# A nanobody against Ferredoxin III

A phenylalanine on one strand of Ferredoxin III offers its ring to a binder, in a site that also includes glutamates and a hydrophobic stretch near the N-terminus. The target comes from Pseudomonadota, and the sequence used may be a single domain. Every structure and binding outcome here is computed from models of the complex, not measured.

Target: MADFTITLPSGRAWTPKFAESINEEKCIGCGRCFKVCGRDVLQLVGLNDEGERIAVGDDEDDDEYEKKVMTIANPENCVGCEACMKICPKKCYTHSAAQAA

Starting nanobody: DVQLVESGGGLVQPGGSLRLSCAASESSSHDYNLAWYRQGPGEQRELVAVILHYDLTGYADSVKGRFTISRDNAKNMVYLLMSNLRPEDTAVYYCNRFRYKPWGQGTQVTVSS

The predicted pose of the binder on its target:
Amino acid sequence: MADFTITLPSGRAWTPKFAESINEEKCIGCGRCFKVCGRDVLQLVGLNDEGERIAVGDDEDDDEYEKKVMTIANPENCVGCEACMKICPKKCYTHSAAQAA
Amino acid sequence: DVQLVESGGGLVQPGGSLRLSCAASESSSHDYNLAWYRQGPGEQRELVAVILHYDLTGYADSVKGRFTISRDNAKNMVYLLMSNLRPEDTAVYYCNRFRYKPWGQGTQVTVSS
């Protein structure tokens, strides 16, 4: 089966590449990907010293987490633009195409 | 979560046309990437057409030029217009959020002389 492609208004073919995973070990929690993605795909979470995910508030001084990482909360909202991968300073993302029939 | 219900299937002769409908339970359906899939007898489910945000559309090579996906946000409907149907288009057709796992009942399309 071939990769699924979109014909853009210009007439060019484009193969969307959808966000599949984020390497939490490389992620620095900078939020650049969240800022560039406007489609409610990503969510910033905290990781405590036991590796558990916890909610992140706006106030960073009272949290019980060791670091913040970006997660893919709603992968179905992704449109395959790859902006998140392109802005990531730590190259944390893996993307893949959808398969056509 | 939005609920999606497929309808419009039936028996049609080769070369014929059908329009499948996908009714969404909530007005927010225009915010989702939506897709039509199909599964033929003894086959795996396959992606047929997708409509992304901003109504960008894409099609499997096997249906390009014959099938058209569209969305009517005022009616919370997604359609699949199928033209020039062939026996190999015989399948259960499913409407779903793109890359979402829970499946509905589907609607049967049978193309037979």
């Amino acid at each position: 089966m071939a990769d699924f492609t979109i014909t853009l208004p210009s007439g060019r073919a484009w193969t969307p590449k959808f966000a599949e995973s984020i390497n939490e070990e490389k992620c620095i929690g900078c939020g650049r990907c969240f800022k560039v993605c406007g489609r409610d795909v990503l969510q910033l979470v905290g990781l405590n010293d036991e590796g558990e995910r916890i909610a992140v508030g706006d106030d960073e001084d009272d949290d019980e987490y060791e670091k913040k990482v970006m997660t893919i909360a709603n992968p179905e909202n992704c449109v395959g633009c790859e902006a998140c991968m392109k802005i990531c300073p730590k190259k944390c993302y893996t993307h893949s195409a959808a398969q056509a029939a | 979560d939005v609920q999606l219900v497929e309808s419009g299937g039936g028996l049609v002769q080769p070369g014929g046309s059908l329009r499948l409908s996908c009714a969404a339970s909530e007005s927010s359906s225009h915010d989702y990437n939506l897709a039509w899939y199909r599964q033929g007898p003894g086959e795996q489910r396959e992606l047929v057409a997708v409509i992304l945000h901003y109504d960008l559309t894409g099609y499997a090579d096997s249906v390009k030029g014959r099938f058209t996906i569209s969305r009517d946000n005022a009616k919370n409907m997604v359609y699949l217009l199928m033209s020039n149907l062939r026996p190999e288009d015989t399948a259960v057709y499913y409407c779903n959020r793109f890359r979402y796992k829970p499946w509905g009942q589907g609607t049967q399309v049978t193309v037979s002389s």

Numbering runs sequentially along each chain, not by an antibody scheme. Each round mutates the template, meaning the best design so far, and is judged against it.

## CDR2 and CDR3 against the target's strands

Round 1 makes L56M and R99F, and binding is predicted to be weaker. In the template, CDR2 Leu56 only grazes the target's Ile6, Pro9 and Trp14. CDR3 Arg99 lies against target Phe18, forms a salt bridge with Glu20 and hydrogen-bonds to the Pro75 backbone. The variant has no reliable pose. Phenylalanine cannot make arginine's polar contacts, which makes R99F the likelier cause, though neither mutation is tested alone.

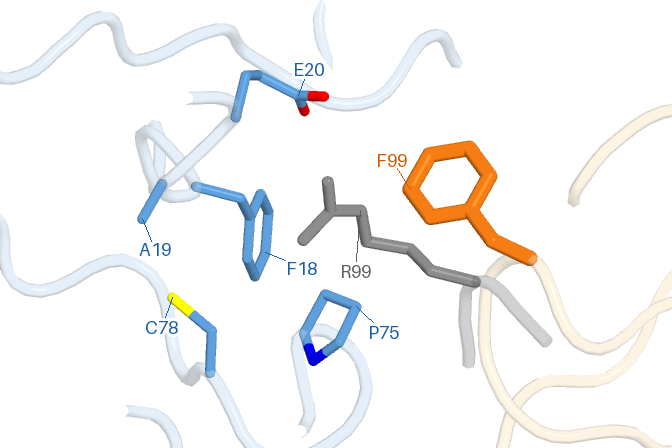
R99F, with the variant laid onto the earlier pose, shows the old side chain in gray, the new one in orange, and target residues including Phe18, Glu20 and Pro75 in blue. Dashes in these pictures mark polar contacts in a single prediction; the text goes by what most predictions agree on, which may be fewer bonds.

Round 2 makes L52Q and F98R, and binding is likely to be poorer. Binder Leu52 in CDR2 rests on target Ile6, while Phe98 in CDR3 meets target Phe18 and Ala98. Again the model cannot place the variant with confidence. Both mutations put a polar side chain against nonpolar surface, so either could be responsible.

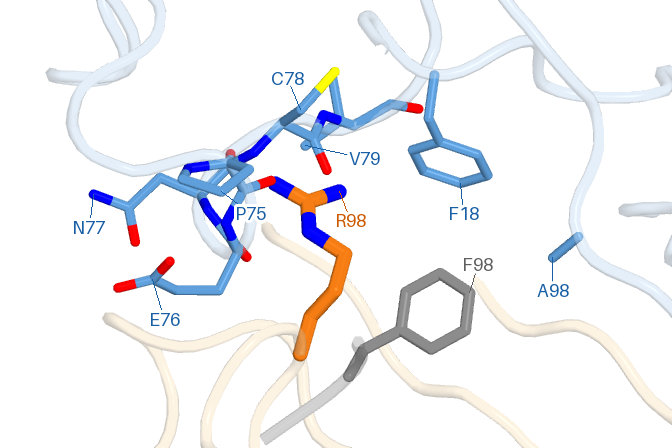
F98R is laid onto the earlier pose, among target residues including Phe18, Val79 and Ala98.

## The N-terminal strand and the rim near Arg39

In round 3, the T57I variant wins on predicted affinity and becomes the template. CDR2 Thr57 only brushes target Ile6 and Thr7, whereas Ile57 forms a backbone-to-backbone hydrogen bond with Thr7. The side chain cannot supply that bond itself, so its effect is probably indirect: isoleucine favors an extended backbone and may help this segment lie along the target's strand.

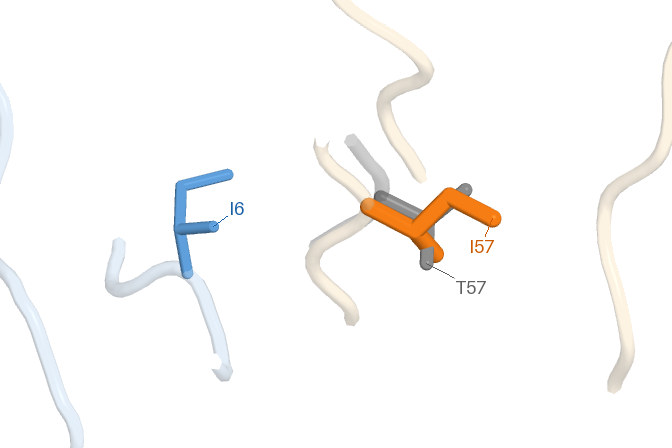
T57I is shown beside target Ile6.

In round 4, H30S is predicted to be about neutral, and the template stays. Neither histidine nor serine at this CDR1 position keeps steady contact with the target. Elsewhere, binder Arg97 loses a hydrogen bond to target Asn77, at no evident cost.

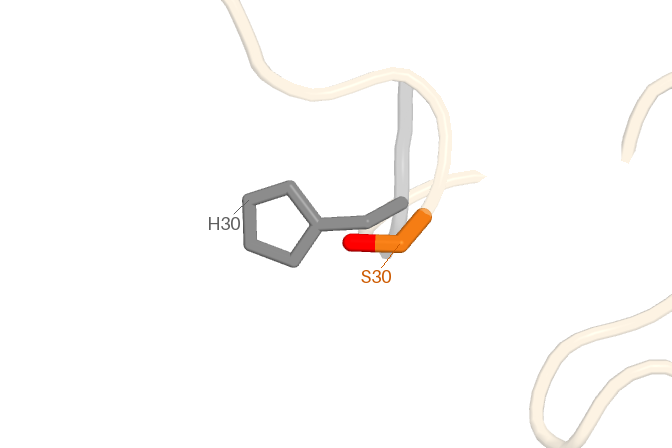
H30S is shown with no target residue close enough to draw.

Round 5 makes H53A and K101N, which the modeled complex suggests tighten binding, and both are carried forward. CDR2 His53 leans on target Arg39 and hydrogen-bonds to it, while Ala53 just skims Arg39 and Val79. CDR3 position 101 has no lasting contact as lysine or asparagine. The lost contacts do not explain a gain. Histidine may crowd Arg39, or removing the lysine's charge may help indirectly, but the two mutations are not separated.

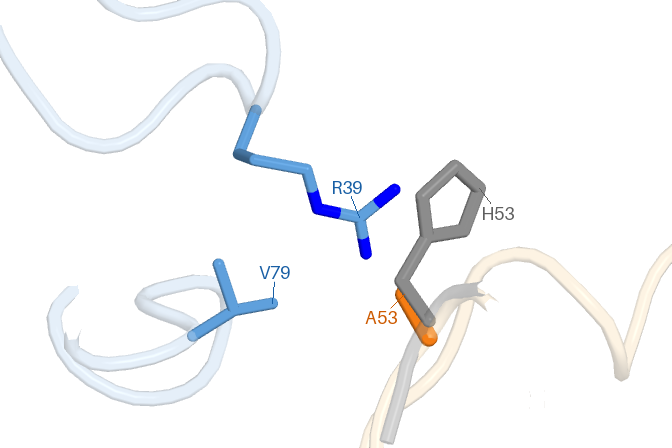
H53A is shown near target Arg39 and Val79.

## The Phe18 and Glu76 patch, and CDR1

Round 6 makes S29I and F98H, and the nanobody is expected to bind more strongly, so both enter the template. CDR1 position 29 has no stable contact before or after. Binder His98 keeps the phenylalanine's contact with target Phe18 but gives up the one with target Ala98. Binder Arg99 now also rests against Pro75, while the salt bridges from binder Arg97 to Glu76 and from Arg99 to Glu20 disappear. The smaller ring may let CDR3 settle differently, although Ile29 could also contribute by shaping CDR1.

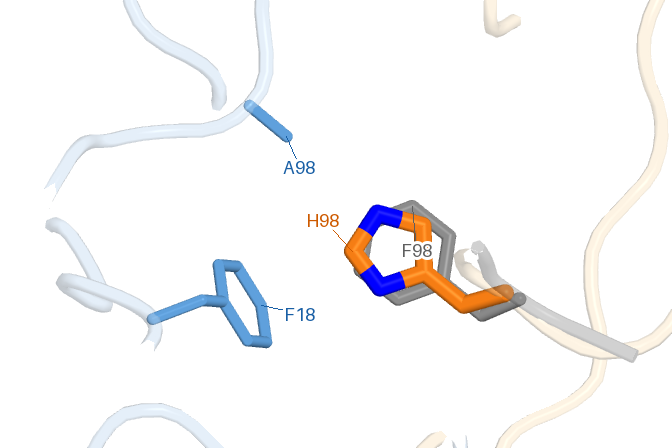
F98H is shown with target Phe18 and Ala98.

Round 7 makes S28H and Y32L, and binding is likely to be comparable, so neither is kept. Both CDR1 positions lack steady contact with the target, with either side chain. Binder Arg99 regains its salt bridge with Glu20, and binder Ser62 gains a backbone hydrogen bond with target Ala101. Such polar contacts may be worth little if water competes for them.

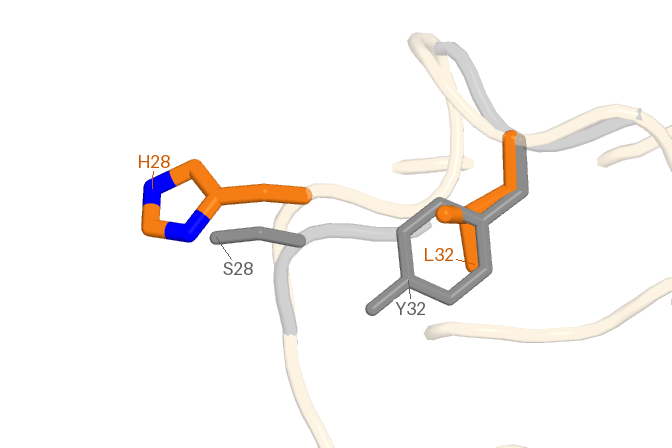
S28H and Y32L are shown with no target residue near enough to draw.

In round 8, the Y100F variant loses on predicted affinity and is dropped. CDR3 Tyr100 lies against target Glu76, and Phe100 meets both Glu76 and Pro75. Binder Leu52 gains contact with Val79, but Arg99 comes away from target Phe18. Only a hydroxyl has been removed. It may suit the polar surroundings of Glu76 or help position the loop, though no hydrogen bond from it to the target is seen.

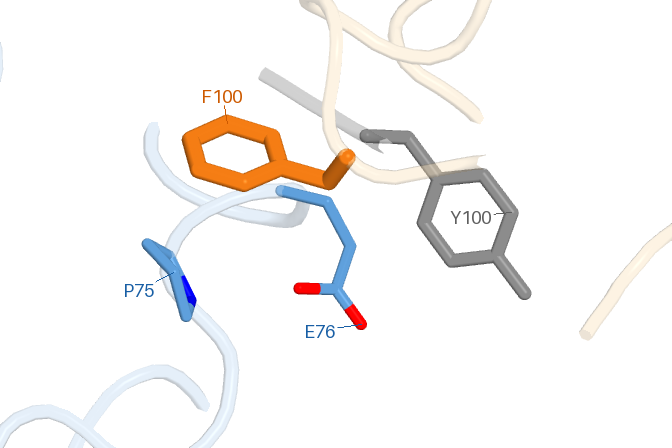
Y100F is shown against target Pro75 and Glu76.

In round 9, pairing S28H with H30S is predicted to be roughly neutral, and the template stands. Neither CDR1 position engages the target consistently, before or after. The salt bridge between binder Arg99 and target Glu20 reappears, again without a benefit.

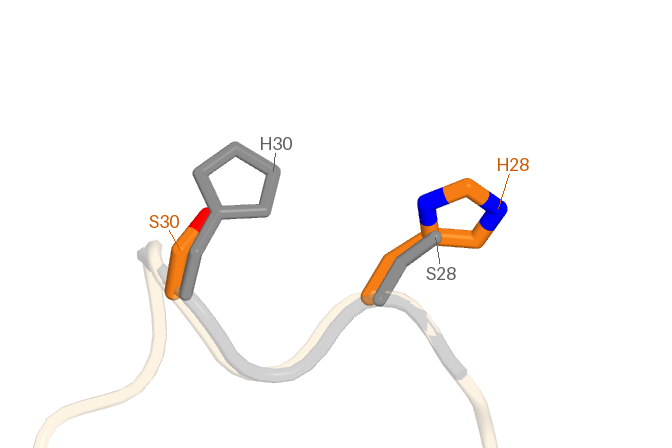
S28H and H30S are shown without target residues, none being close enough.

Round 10 combines H30S and Y32L, which the modeled complex suggests leave binding about the same, and they are not adopted. Old and new side chains alike make no steady contact. This stretch of CDR1 appears tolerant, probably because the target asks little of these side chains.

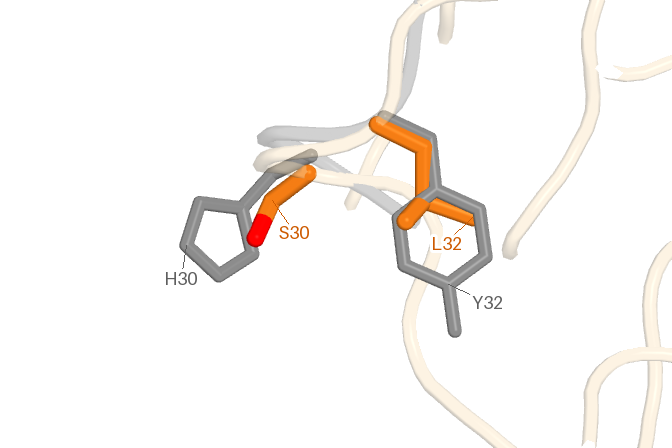
H30S and Y32L are shown with no target residue in drawing range.

Round 11 makes Y59Q and H98Y, and the nanobody is expected to bind far less strongly, so the template is retained. CDR2 position 59 grazes target Phe4 and Thr5 as either tyrosine or glutamine. Binder Tyr98 keeps the contact with Phe18 and reaches target Ala98, as the original phenylalanine does, but Arg99 loses its hold on Phe18. The larger ring may displace its neighbor. Losing Tyr59 could also matter, so the drop cannot be assigned to one mutation.

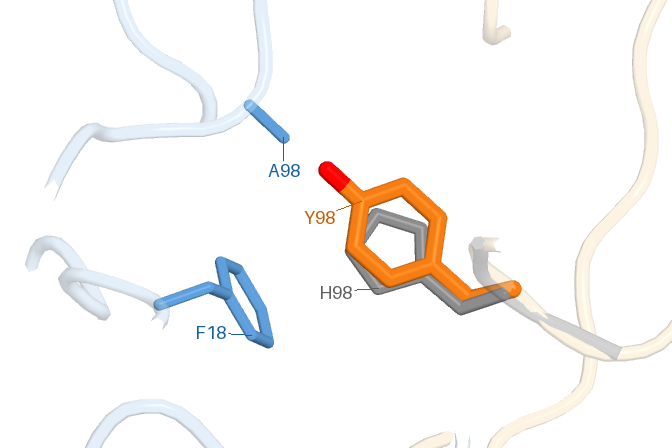
H98Y is shown with target Phe18 and Ala98.

Round 12 makes N33Y and R99Q, and binding is likely to be much poorer, so both are discarded. CDR1 Asn33 hydrogen-bonds to the backbone of target Glu76 and Cys78. Binder Arg99, in this template, lies against Phe18 and Pro75 and hydrogen-bonds to the Ala19 backbone. The variant yields no dependable pose. Tyrosine is probably too bulky to stand in for the small amide, and glutamine lacks arginine's reach and charge. Either change could account for the result.

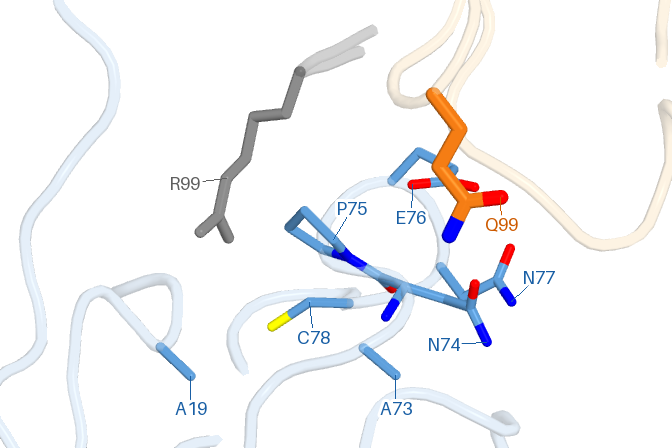
R99Q is laid onto the earlier pose, near target residues including Ala19, Pro75 and Glu76.

In round 13, the Y100E variant loses heavily on predicted affinity and is set aside. Binder Tyr100 rests on target Glu76, whereas Glu100 holds no steady contact. The mutation removes the ring and brings a negative charge near another, so lost packing and repulsion probably both count. The return of the salt bridge from binder Arg99 to Glu20 does not compensate.

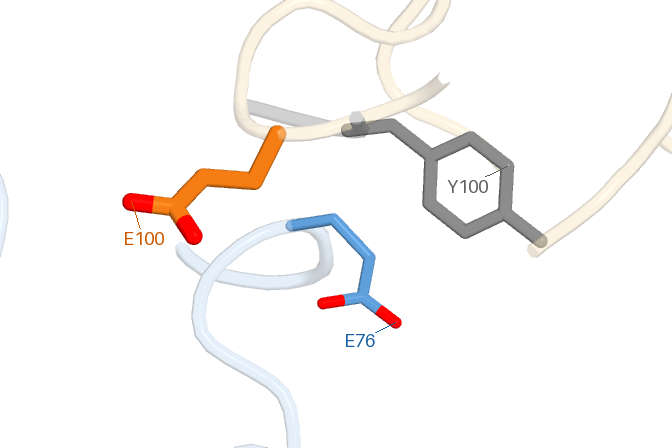
Y100E is shown near target Glu76.

## The CDR2 strand and the edge of CDR1

In round 14, L56P with I57V is predicted to be detrimental, and the template stays. Binder Leu56 lightly touches target Ile6, Leu8, Pro9 and Trp14, while Pro56 reaches only Ile6. Binder Val57 preserves the backbone bond with Thr7, and Leu52 gains contacts with Trp14 and Phe18. Proline may cover this hydrophobic surface less well or constrain the backbone, but a cost from the smaller valine cannot be excluded.

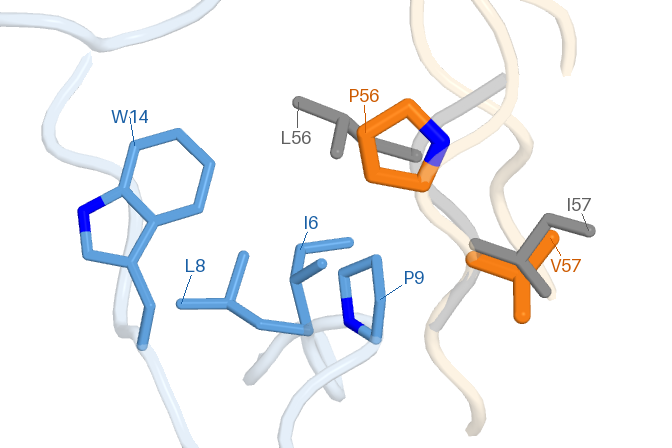
L56P and I57V are shown beside target Ile6, Leu8, Pro9 and Trp14.

Round 15 makes I57V and G58M, which the modeled complex suggests loosen binding greatly, and neither is kept. In the template, binder Ile57 bonds to the Thr7 backbone and Gly58 skims target Phe4, Thr5 and Ile6. The variant cannot be placed reliably. Since Val57 retains the backbone bond in round 14, methionine is the stronger suspect: there is probably little room for a side chain where the strands meet.

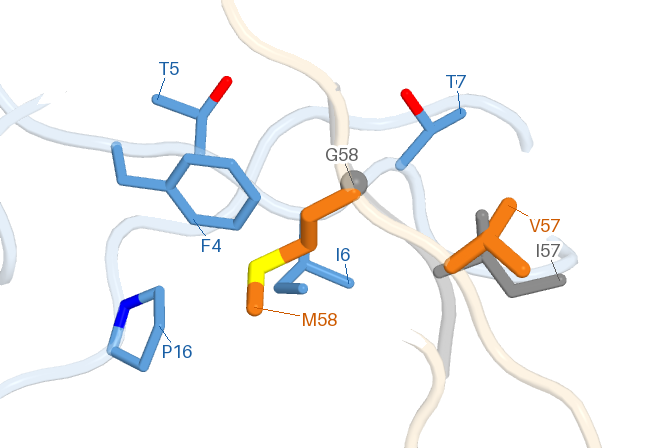
I57V and G58M are laid onto the earlier pose, beside target residues including Phe4, Ile6 and Thr7.

Round 16 tries H30S on the current template, and the nanobody is expected to bind about as strongly, so nothing changes. As in round 4, neither side chain at this CDR1 position makes lasting contact with the target.

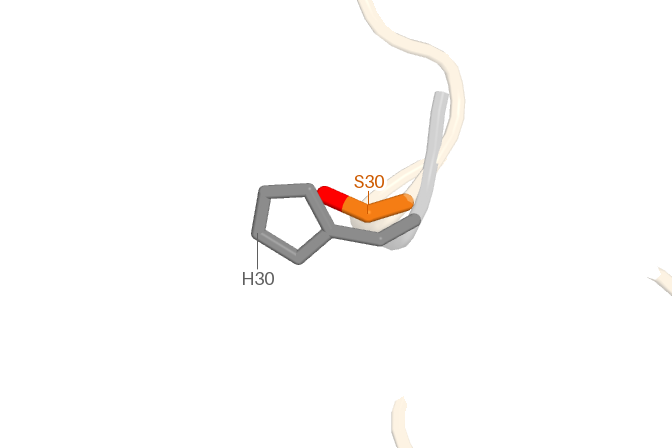
H30S is shown with no target residue close enough to include.

## The complex as a whole

The best design is the template from round 6, carrying S29I, H53A, T57I, F98H and K101N. It is predicted to bind far better than the starting nanobody, and its interface is modeled with confidence.

Final nanobody: DVQLVESGGGLVQPGGSLRLSCAASESSIHDYNLAWYRQGPGEQRELVAVILAYDLIGYADSVKGRFTISRDNAKNMVYLLMSNLRPEDTAVYYCNRHRYNPWGQGTQVTVSS

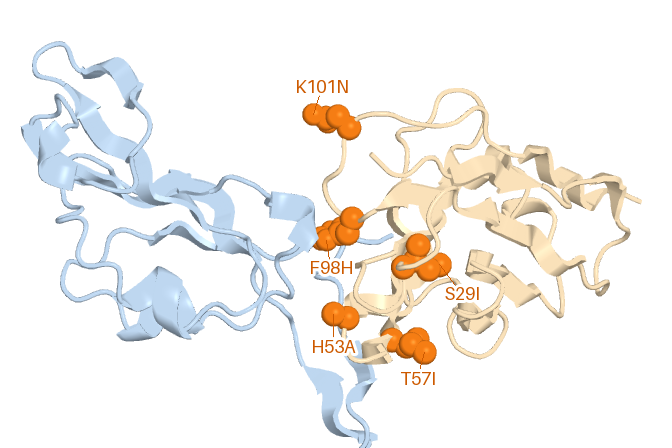
The final complex shows the target in pale blue, the binder in pale orange, and side chains that differ from the start as orange spheres.

## What the target wants

Along the target's N-terminal strand, the predictions favor hydrophobic cover and backbone pairing. Binder Leu47 and Val50 cover Phe4, Leu52 covers Ile6, and Ile57 pairs with Thr7. They also favor keeping Leu56 and Gly58, and avoiding proline at 56 or bulk at 58, though those changes are only tested in pairs.

Around target Phe18 and Glu76, they favor a compact ring such as histidine at binder position 98, arginine at 99 and tyrosine at 100. Position 100 has the cleanest evidence, since phenylalanine alone lowers predicted binding and glutamate lowers it much further. Binder Asn33 and Arg97 supply hydrogen bonds to the target's Glu76 to Cys78 segment and look worth retaining. Near target Arg39, a small residue at binder position 53 suffices.

The predictions give little reason to vary binder positions 28, 30 and 32, or to chase a salt bridge with target Glu20. They argue for avoiding changes that pull binder Arg99 off target Phe18, place an acid beside Glu76, or crowd the paired strands.